# Designing a minibinder for a Xanthomonadaceae tail assembly chaperone

Target, the tail assembly chaperone: MARIKLLKTRTVVRPCELTQFDEDGKAHQFKVRIRFVVISREQWEAMTNSDDDRLLYDVVVDRIEDEIEGDDGSVLTPEDAKAAIRGDLSLTAQVVDHFMELNFGAAAKNARRSRAR

Starting minibinder: NKKKKRRRKKYLIQQIIIYAFLVIQRLKLIKERSGTEDIKELLEIMKEFLSYMKEVDKKVENGEDDDYDFDVDELEELLEFLIDLYEELIESQ

Modelled complex:
Amino acid sequence: MARIKLLKTRTVVRPCELTQFDEDGKAHQFKVRIRFVVISREQWEAMTNSDDDRLLYDVVVDRIEDEIEGDDGSVLTPEDAKAAIRGDLSLTAQVVDHFMELNFGAAAKNARRSRAR
Amino acid sequence: NKKKKRRRKKYLIQQIIIYAFLVIQRLKLIKERSGTEDIKELLEIMKEFLSYMKEVDKKVENGEDDDYDFDVDELEELLEFLIDLYEELIESQ
Repeated sequence: MARIKLLKTRTVVRPCELTQFDEDGKAHQFKVRIRFVVISREQWEAMTNSDDDRLLYDVVVDRIEDEIEGDDGSVLTPEDAKAAIRGDLSLTAQVVDHFMELNFGAAAKNARRSRAR
Repeated sequence: NKKKKRRRKKYLIQQIIIYAFLVIQRLKLIKERSGTEDIKELLEIMKEFLSYMKEVDKKVENGEDDDYDFDVDELEELLEFLIDLYEELIESQ
């Protein structure tokens, strides 16, 4: 019964707070549950190779788990929601930051010195 | 104490690799939207830098770091520069 089973693909769902700015420059924060792919150390090492063209967002964002409305009020499909976030440079950056915090948590927090200056 | 200093050095090198990678990810996104020559050049410089820091990391891990003996203060300044660069890229878009 208690056998060790290596899972080939793992995903983890995380609530992520994201910030958007409207046309007036006002900040709007919302929470979205994002399903991230857990990558191995070997996958991480491969992605840091100079000839690797992959974008981290495309590799590690599996699915947007909450409904997102488009400008016309319709609910985007999960695929369209993922694409909509990818099309926004700021939102994509924030999602990647959430992934990095998940994977490098305590180490990433110690780098906060420059932000306080 | 040499052990504490070496531990700090290893930590800083790992953080530098992380932020160099993050800058590269941001530059790839910017290149996708409008790949000016300045962006392409910066992307290539950052890729070479990341490759170099990965070599330094391996040598430190293997105890072969005599040729790569970076001062902790220099590593801290480099990390601060990368964090500032990453944030600047996000803000100027």

All structures and outcomes here are computed predictions, not measurements.

## Variant 1

Do Lys28 to Gly, Leu29 to Tyr and Asp84 to Gln improve the starting binder's affinity?

Result: No, predicted affinity drops sharply. In the starting binder's helix 1, Lys28 hydrogen-bonds to the target backbone at Asp52 and Arg54, and Leu29 rests against target Leu55, Leu89 and Thr92. The variant cannot be placed reliably; glycine may weaken the helix, and tyrosine may crowd the site.

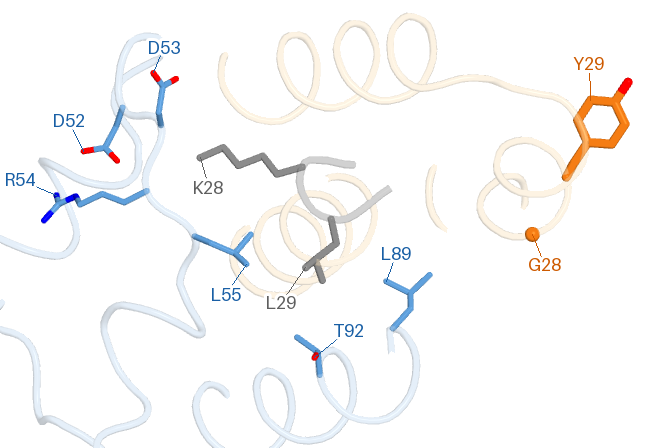
Lys28 to Gly and Leu29 to Tyr, overlaid on the starting pose near target Asp52, Leu55 and Leu89, with old side chains gray, new ones orange and target residues blue. Only one of the repeated predictions is pictured each time, with dashes for its possible hydrogen bonds; some don't hold up in repeat predictions, and the text doesn't count them.

## Variant 2

After Glu80 to Asp, how well does the binder bind?

Result: Probably about as well as before. Neither acid holds a target contact from this helix 3 position. The starting design remains the parent, the best so far, on which each variant is built.

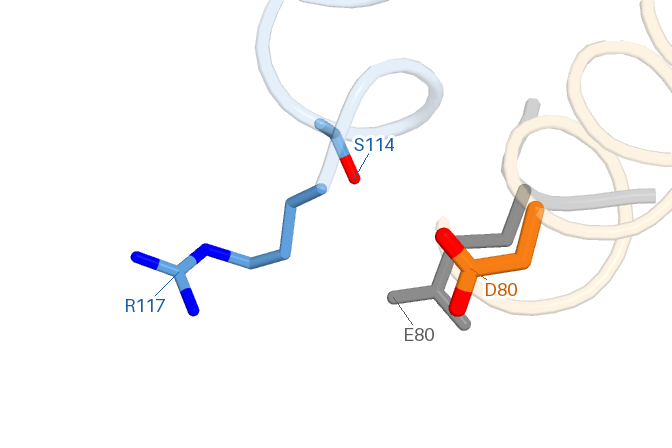
Glu80 to Asp, with target Ser114 and Arg117.

## Variant 3

What is the expected effect of Arg26 to Tyr?

Result: It is expected to enhance binding, and this variant becomes the parent. Both side chains reach from helix 1 to target Leu89 and Ala93. The partners are unchanged, but an aromatic ring plausibly suits this nonpolar patch better than a charged group.

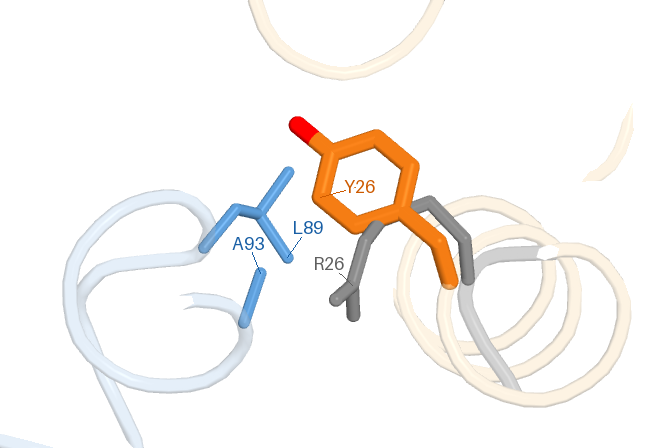
Arg26 to Tyr, with target Leu89 and Ala93.

## Variant 4

Is a variant with Phe21 to Leu, Glu32 to Gln and Glu80 to His worse than the parent?

Result: Yes, it is predicted to be far worse. On helix 1, Phe21 nestles among target Trp44, Met47, Thr48, Leu56 and Met100; the smaller leucine keeps only Trp44 and Thr48. Neutral Gln32 also forfeits a salt bridge to target Arg86. Either loss could matter.

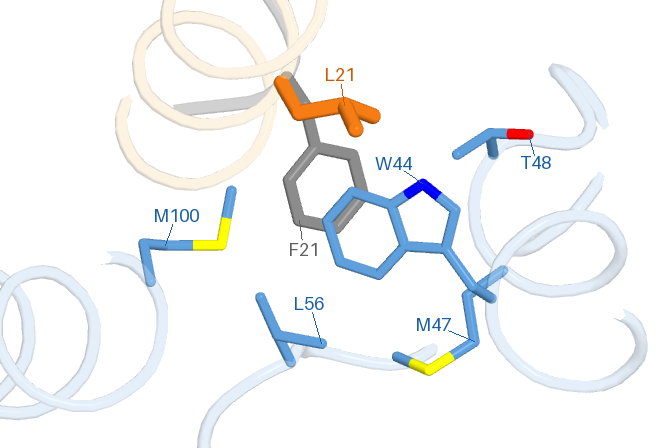
Phe21 to Leu, with target Trp44, Met47 and Leu56.

## Variant 5

Do Lys28 to Leu, Glu77 to Asp and Glu80 to Asp improve affinity?

Result: Yes, predicted affinity improves, and all three carry forward. Leu28 gives up lysine's hydrogen bonds but lies against target Asp53 and Leu55, while binder Gln25 gains a hydrogen bond to the target's Arg54 backbone. Neither helix 3 aspartate makes a lasting contact, so Leu28 is the likeliest cause, though untested alone.

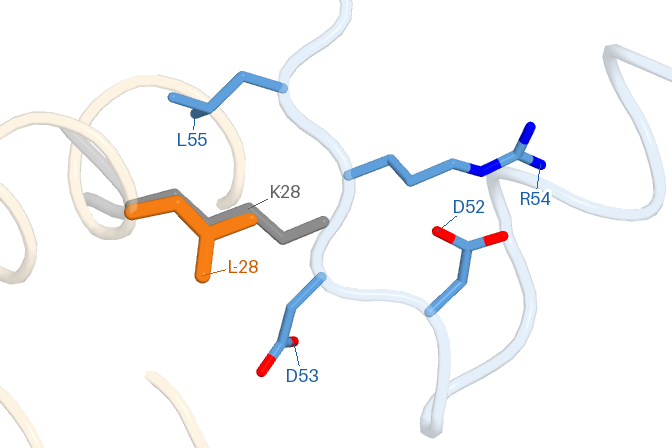
Lys28 to Leu, with target Asp52 through Leu55.

## Variant 6

After Tyr19 to Phe, Gln25 to Glu and Ile90 to Leu, how well does the binder bind?

Result: Probably far less well, and no dependable binding mode emerges. Of the three, only Gln25 steadily engages the target in the parent, hydrogen-bonding to the backbone of Arg54 and Leu56. Charged glutamate cannot donate hydrogen bonds, which may explain the drop.

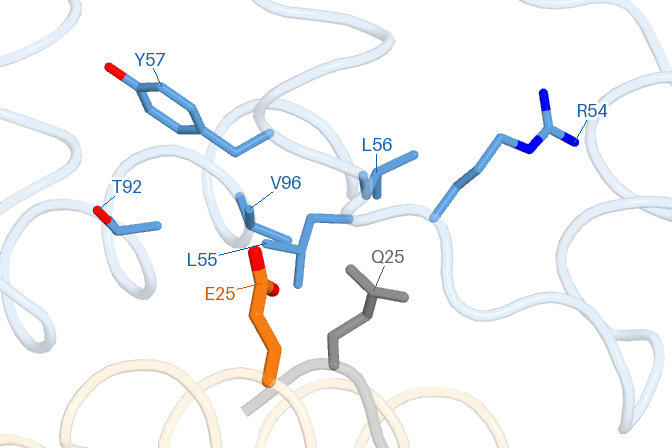
Gln25 to Glu, overlaid on the parent's pose near target Arg54 and Leu56.

## Variant 7

What should Phe21 to Leu, Arg33 to Tyr and Tyr86 to Phe do to binding?

Result: They are expected to diminish it greatly. Leu21 misses target Met47 and Thr48, and Phe86, on helix 3, lacks the hydroxyl that bonded to target Asp97. Tyr33 still touches target Leu89. Shrinking Phe21 is again a suspect, though not the only one.

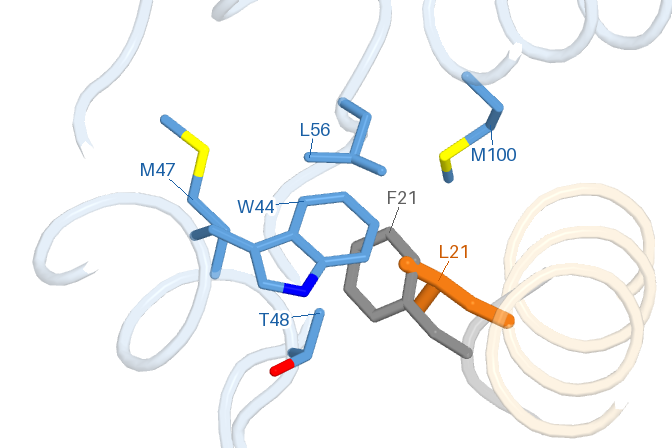
Phe21 to Leu, with target Trp44, Thr48 and Met100.

## Variant 8

Do Tyr11 to Thr, Phe21 to Trp and Lys47 to Leu make a worse binder than the parent?

Result: Yes, far worse in the prediction, with no trustworthy placement. Tryptophan may be too bulky for the Phe21 site. On helix 2, leucine cannot reproduce Lys47's salt bridge to target Asp53 or its hydrogen bond to the target's Ser50 backbone.

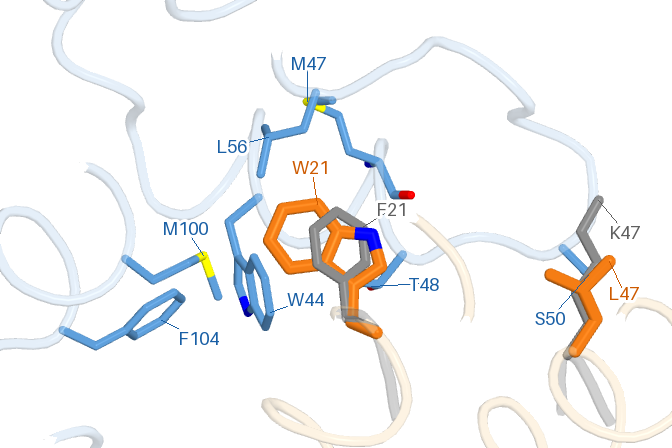
Phe21 to Trp and Lys47 to Leu, with target Trp44, Ser50 and Leu56.

## Variant 9

Does affinity improve with Leu28 to Thr, Leu50 to Asn and Lys54 to Gln?

Result: No, computed affinity falls steeply, and the complex is uncertain. In the parent's helix 2, Leu50 and Lys54 cover target Thr48, and Lys54 pairs with target Glu45. Removing that charge and two leucines probably strips away both attraction and packing.

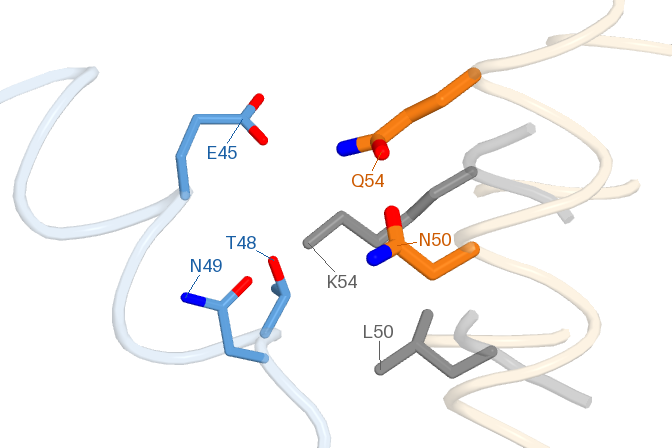
Leu50 to Asn and Lys54 to Gln, overlaid on the parent's pose near target Glu45, Thr48 and Asn49.

## Variant 10

How well does the binder bind after Tyr11 to Trp, Glu32 to Pro and Ile83 to Tyr?

Result: Probably much less well, with no clear docking position. Proline cannot keep Glu32's salt bridge to target Arg86 and may distort helix 1. The other two positions lack steady contacts in the parent, though larger rings there could clash.

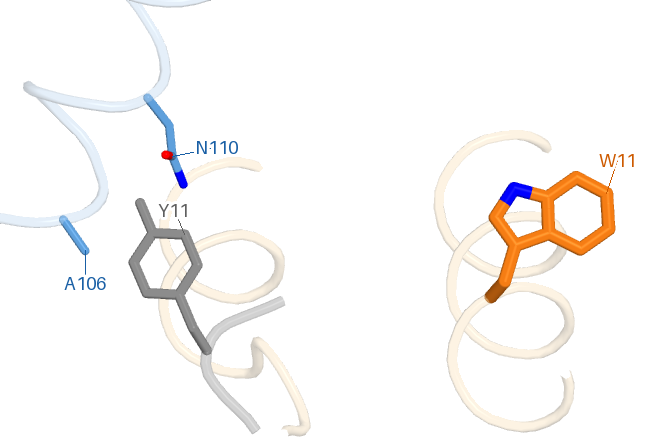
Tyr11 to Trp, overlaid on the parent's pose near target Ala106 and Asn110.

## Variant 11

What is the expected effect of Gln25 to Asn, Lys47 to Phe and Leu50 to Phe?

Result: Binding is expected to weaken greatly, and the modelled arrangement is unreliable. Asparagine may be too short to reach the target backbone as Gln25 does. Phe47 cannot form a salt bridge with target Asp53, and Phe50 may crowd target Thr48.

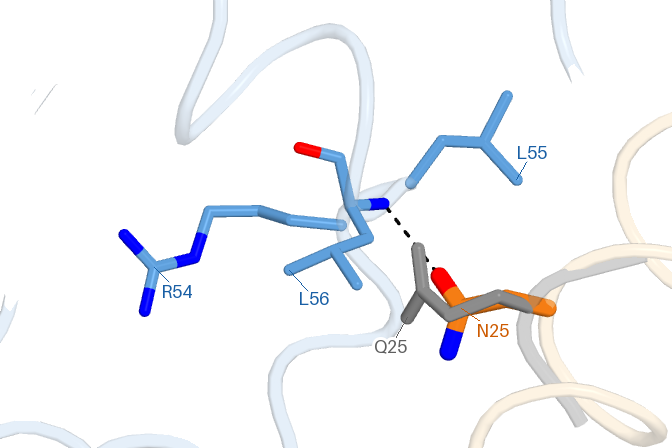
Gln25 to Asn, with target Arg54 through Leu56.

## Variant 12

Is a variant with Tyr11 to Met, Leu22 to Lys and Tyr86 to Arg worse than the parent?

Result: No, it is predicted to bind better and becomes the parent. Lys22, on helix 1, keeps leucine's contact with target Met100 and adds a salt bridge to target Asp97. Binder Arg86 replaces tyrosine's hydrogen bond to that aspartate with a second salt bridge, and bonds to the target's Ala93 backbone. Met11 only grazes target Ala107, so charge pairing is the likely benefit, though no substitution is isolated.

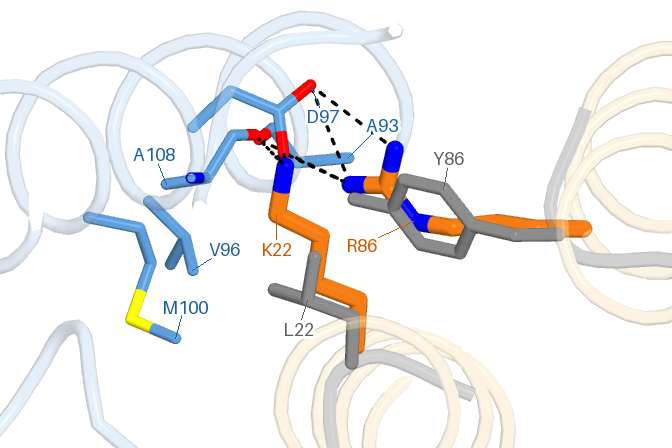
Leu22 to Lys and Tyr86 to Arg, with target Ala93, Asp97 and Met100.

## Variant 13

Do Ile18 to Thr, Glu76 to Lys and Ile83 to Thr improve affinity?

Result: No, predicted affinity drops. On helix 1, the smaller, polar Thr18 loses target Phe104 and Ala107. On helix 3, Lys76 and Thr83 let go of target Arg113 and Arg112, respectively. Lost packing and charge repulsion may both contribute.

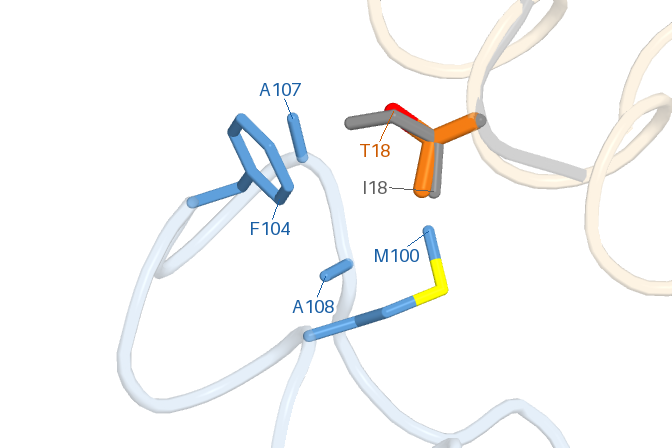
Ile18 to Thr, with target Met100, Phe104 and Ala107.

## Variant 14

After Arg33 to Gln, how well does the binder bind?

Result: Probably about as well as the parent, which is kept. This helix 1 position still touches target Leu89 but loses its hydrogen bond to the target's Gly87 backbone, suggesting that bond adds little.

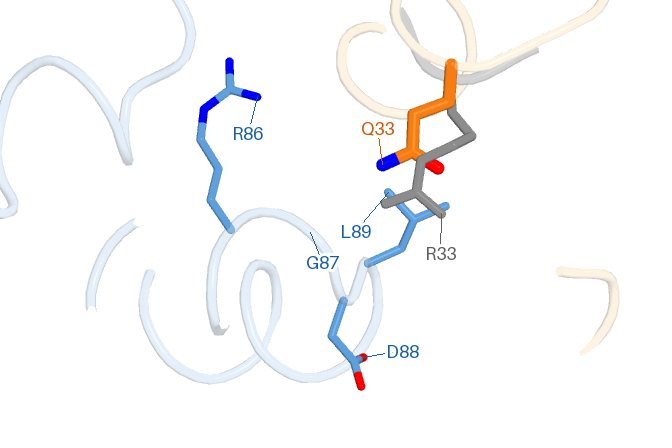
Arg33 to Gln, with target Gly87 and Leu89.

## Variant 15

What should Arg8 to Lys, Tyr26 to Asn and Glu32 to Met do to binding?

Result: They are expected to diminish it severely, leaving no credible complex. Lys8 keeps its charge, but small, polar Asn26 probably covers target Leu89 and Ala93 poorly, and Met32 has no charge to pair with target Arg86.

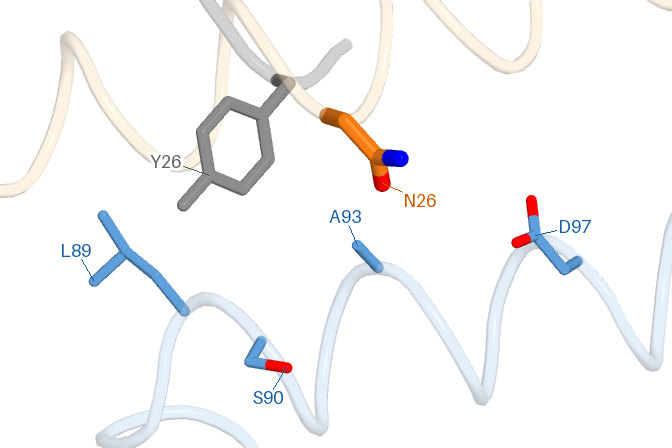
Tyr26 to Asn, overlaid on the parent's pose near target Leu89 and Ala93.

## Variant 16

Do Leu12 to Tyr, Arg33 to His and Leu50 to Phe make a worse binder than the parent?

Result: Yes, modelled binding is far worse. His33 loses the hydrogen bond that seemed dispensable in variant 14, and Tyr12 has no lasting contact. Phe50 adds target Trp44 and Glu45 as partners, yet binder Phe21 loses target Met47, so the extra bulk may disturb neighbouring packing.

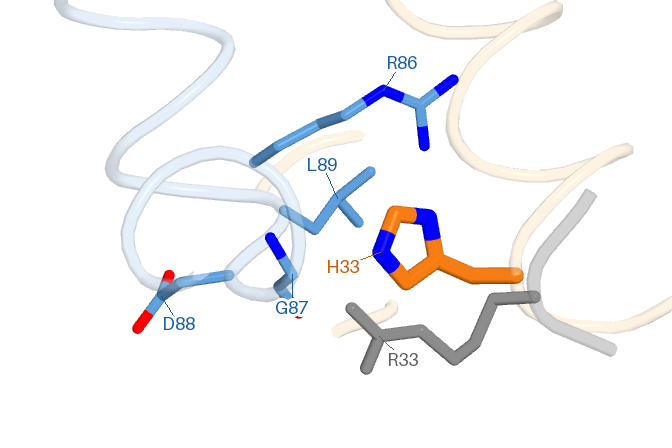
Arg33 to His, with target Gly87 and Leu89.

## Variant 17

Does Ile17 to Met improve affinity?

Result: No, predicted affinity is steady, and the parent stays. Ile17, on helix 1, only brushes target Trp44, and methionine finds no stable partner. Binder Lys54 loses its salt bridge to target Glu45 at no evident cost.

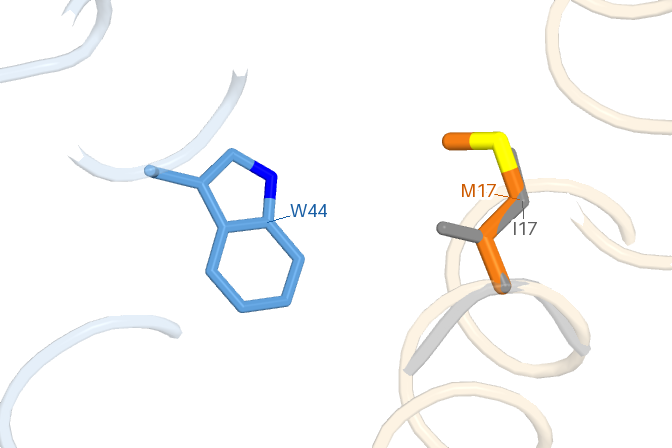
Ile17 to Met, with target Trp44.

## Variant 18

How well does the binder bind after Glu76 to Asp, Asp80 to Ala and Arg86 to Gly?

Result: Probably less well. Binder Gly86 loses the links to target Asp97 and Ala93 and may loosen helix 3, while the shorter Asp76 misses target Arg113. New packing by binder Ile90 apparently does not compensate.

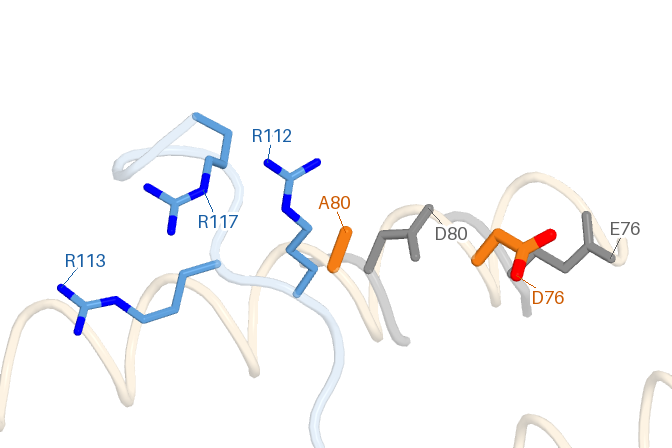
Glu76 to Asp and Asp80 to Ala, with target Arg112, Arg113 and Arg117.

## Variant 19

What is the expected effect of Met11 to Ala, Lys31 to Arg and Ile90 to Phe?

Result: Essentially no effect is expected, so none is kept. All three original residues merely skim the target. Arg31, on helix 1, gains a salt bridge to target Asp53, and Phe90, on helix 3, meets target Ala93. Binder Arg86 loses its hydrogen bond to that alanine, perhaps offsetting the gains.

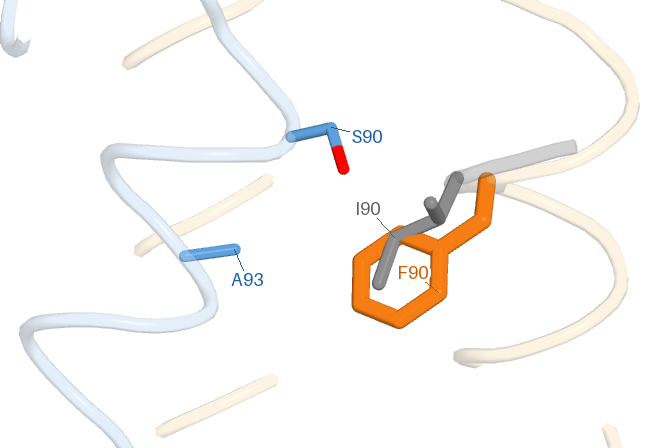
Ile90 to Phe, with target Ser90 and Ala93.

## What does this target want from a binder?

The best design is variant 12, predicted to bind far better than the start: NKKKKRRRKKMLIQQIIIYAFKVIQYLLLIKERSGTEDIKELLEIMKEFLSYMKEVDKKVENGEDDDYDFDVDELEDLLDFLIDLREELIESQ

It carries Met11, Lys22, Tyr26, Leu28, Asp77, Asp80 and Arg86.

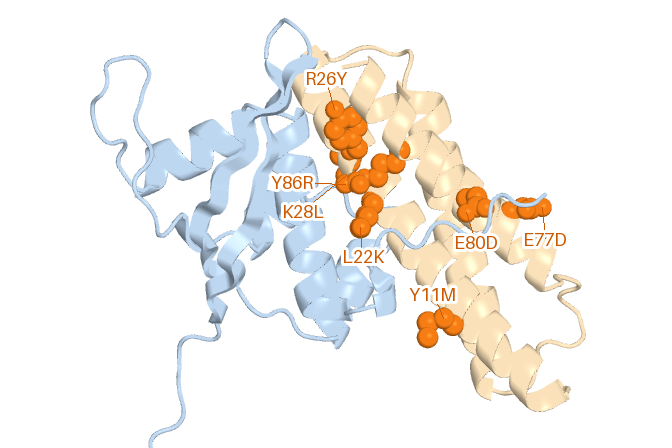
The final complex, with the target pale blue, the binder pale orange and substituted side chains as orange spheres.

The predictions favor a largely nonpolar face on binder helix 1: Ile18 against target Met100 and Phe104, Phe21 against target Trp44 and Leu56, Tyr26 over target Leu89 and Ala93, and Leu28 and Leu29 beside target Leu55. Binder Leu50 and Lys54 extend the packing to target Thr48.

They also favor matched polar groups: binder Gln25 for the target's Arg54 and Leu56 backbone, positive residues at binder positions 22 and 86 for target Asp97, binder Glu32 for target Arg86, and binder Lys47 for target Asp53. Binder positions 17, 33 and 80 tolerate the single substitutions tried.

They disfavor resizing binder Phe21 or Leu50, replacing Gln25 or Glu32, putting small polar residues at packing positions, and introducing glycine or proline into helices. Each of these cautions is inferred from variants with several substitutions.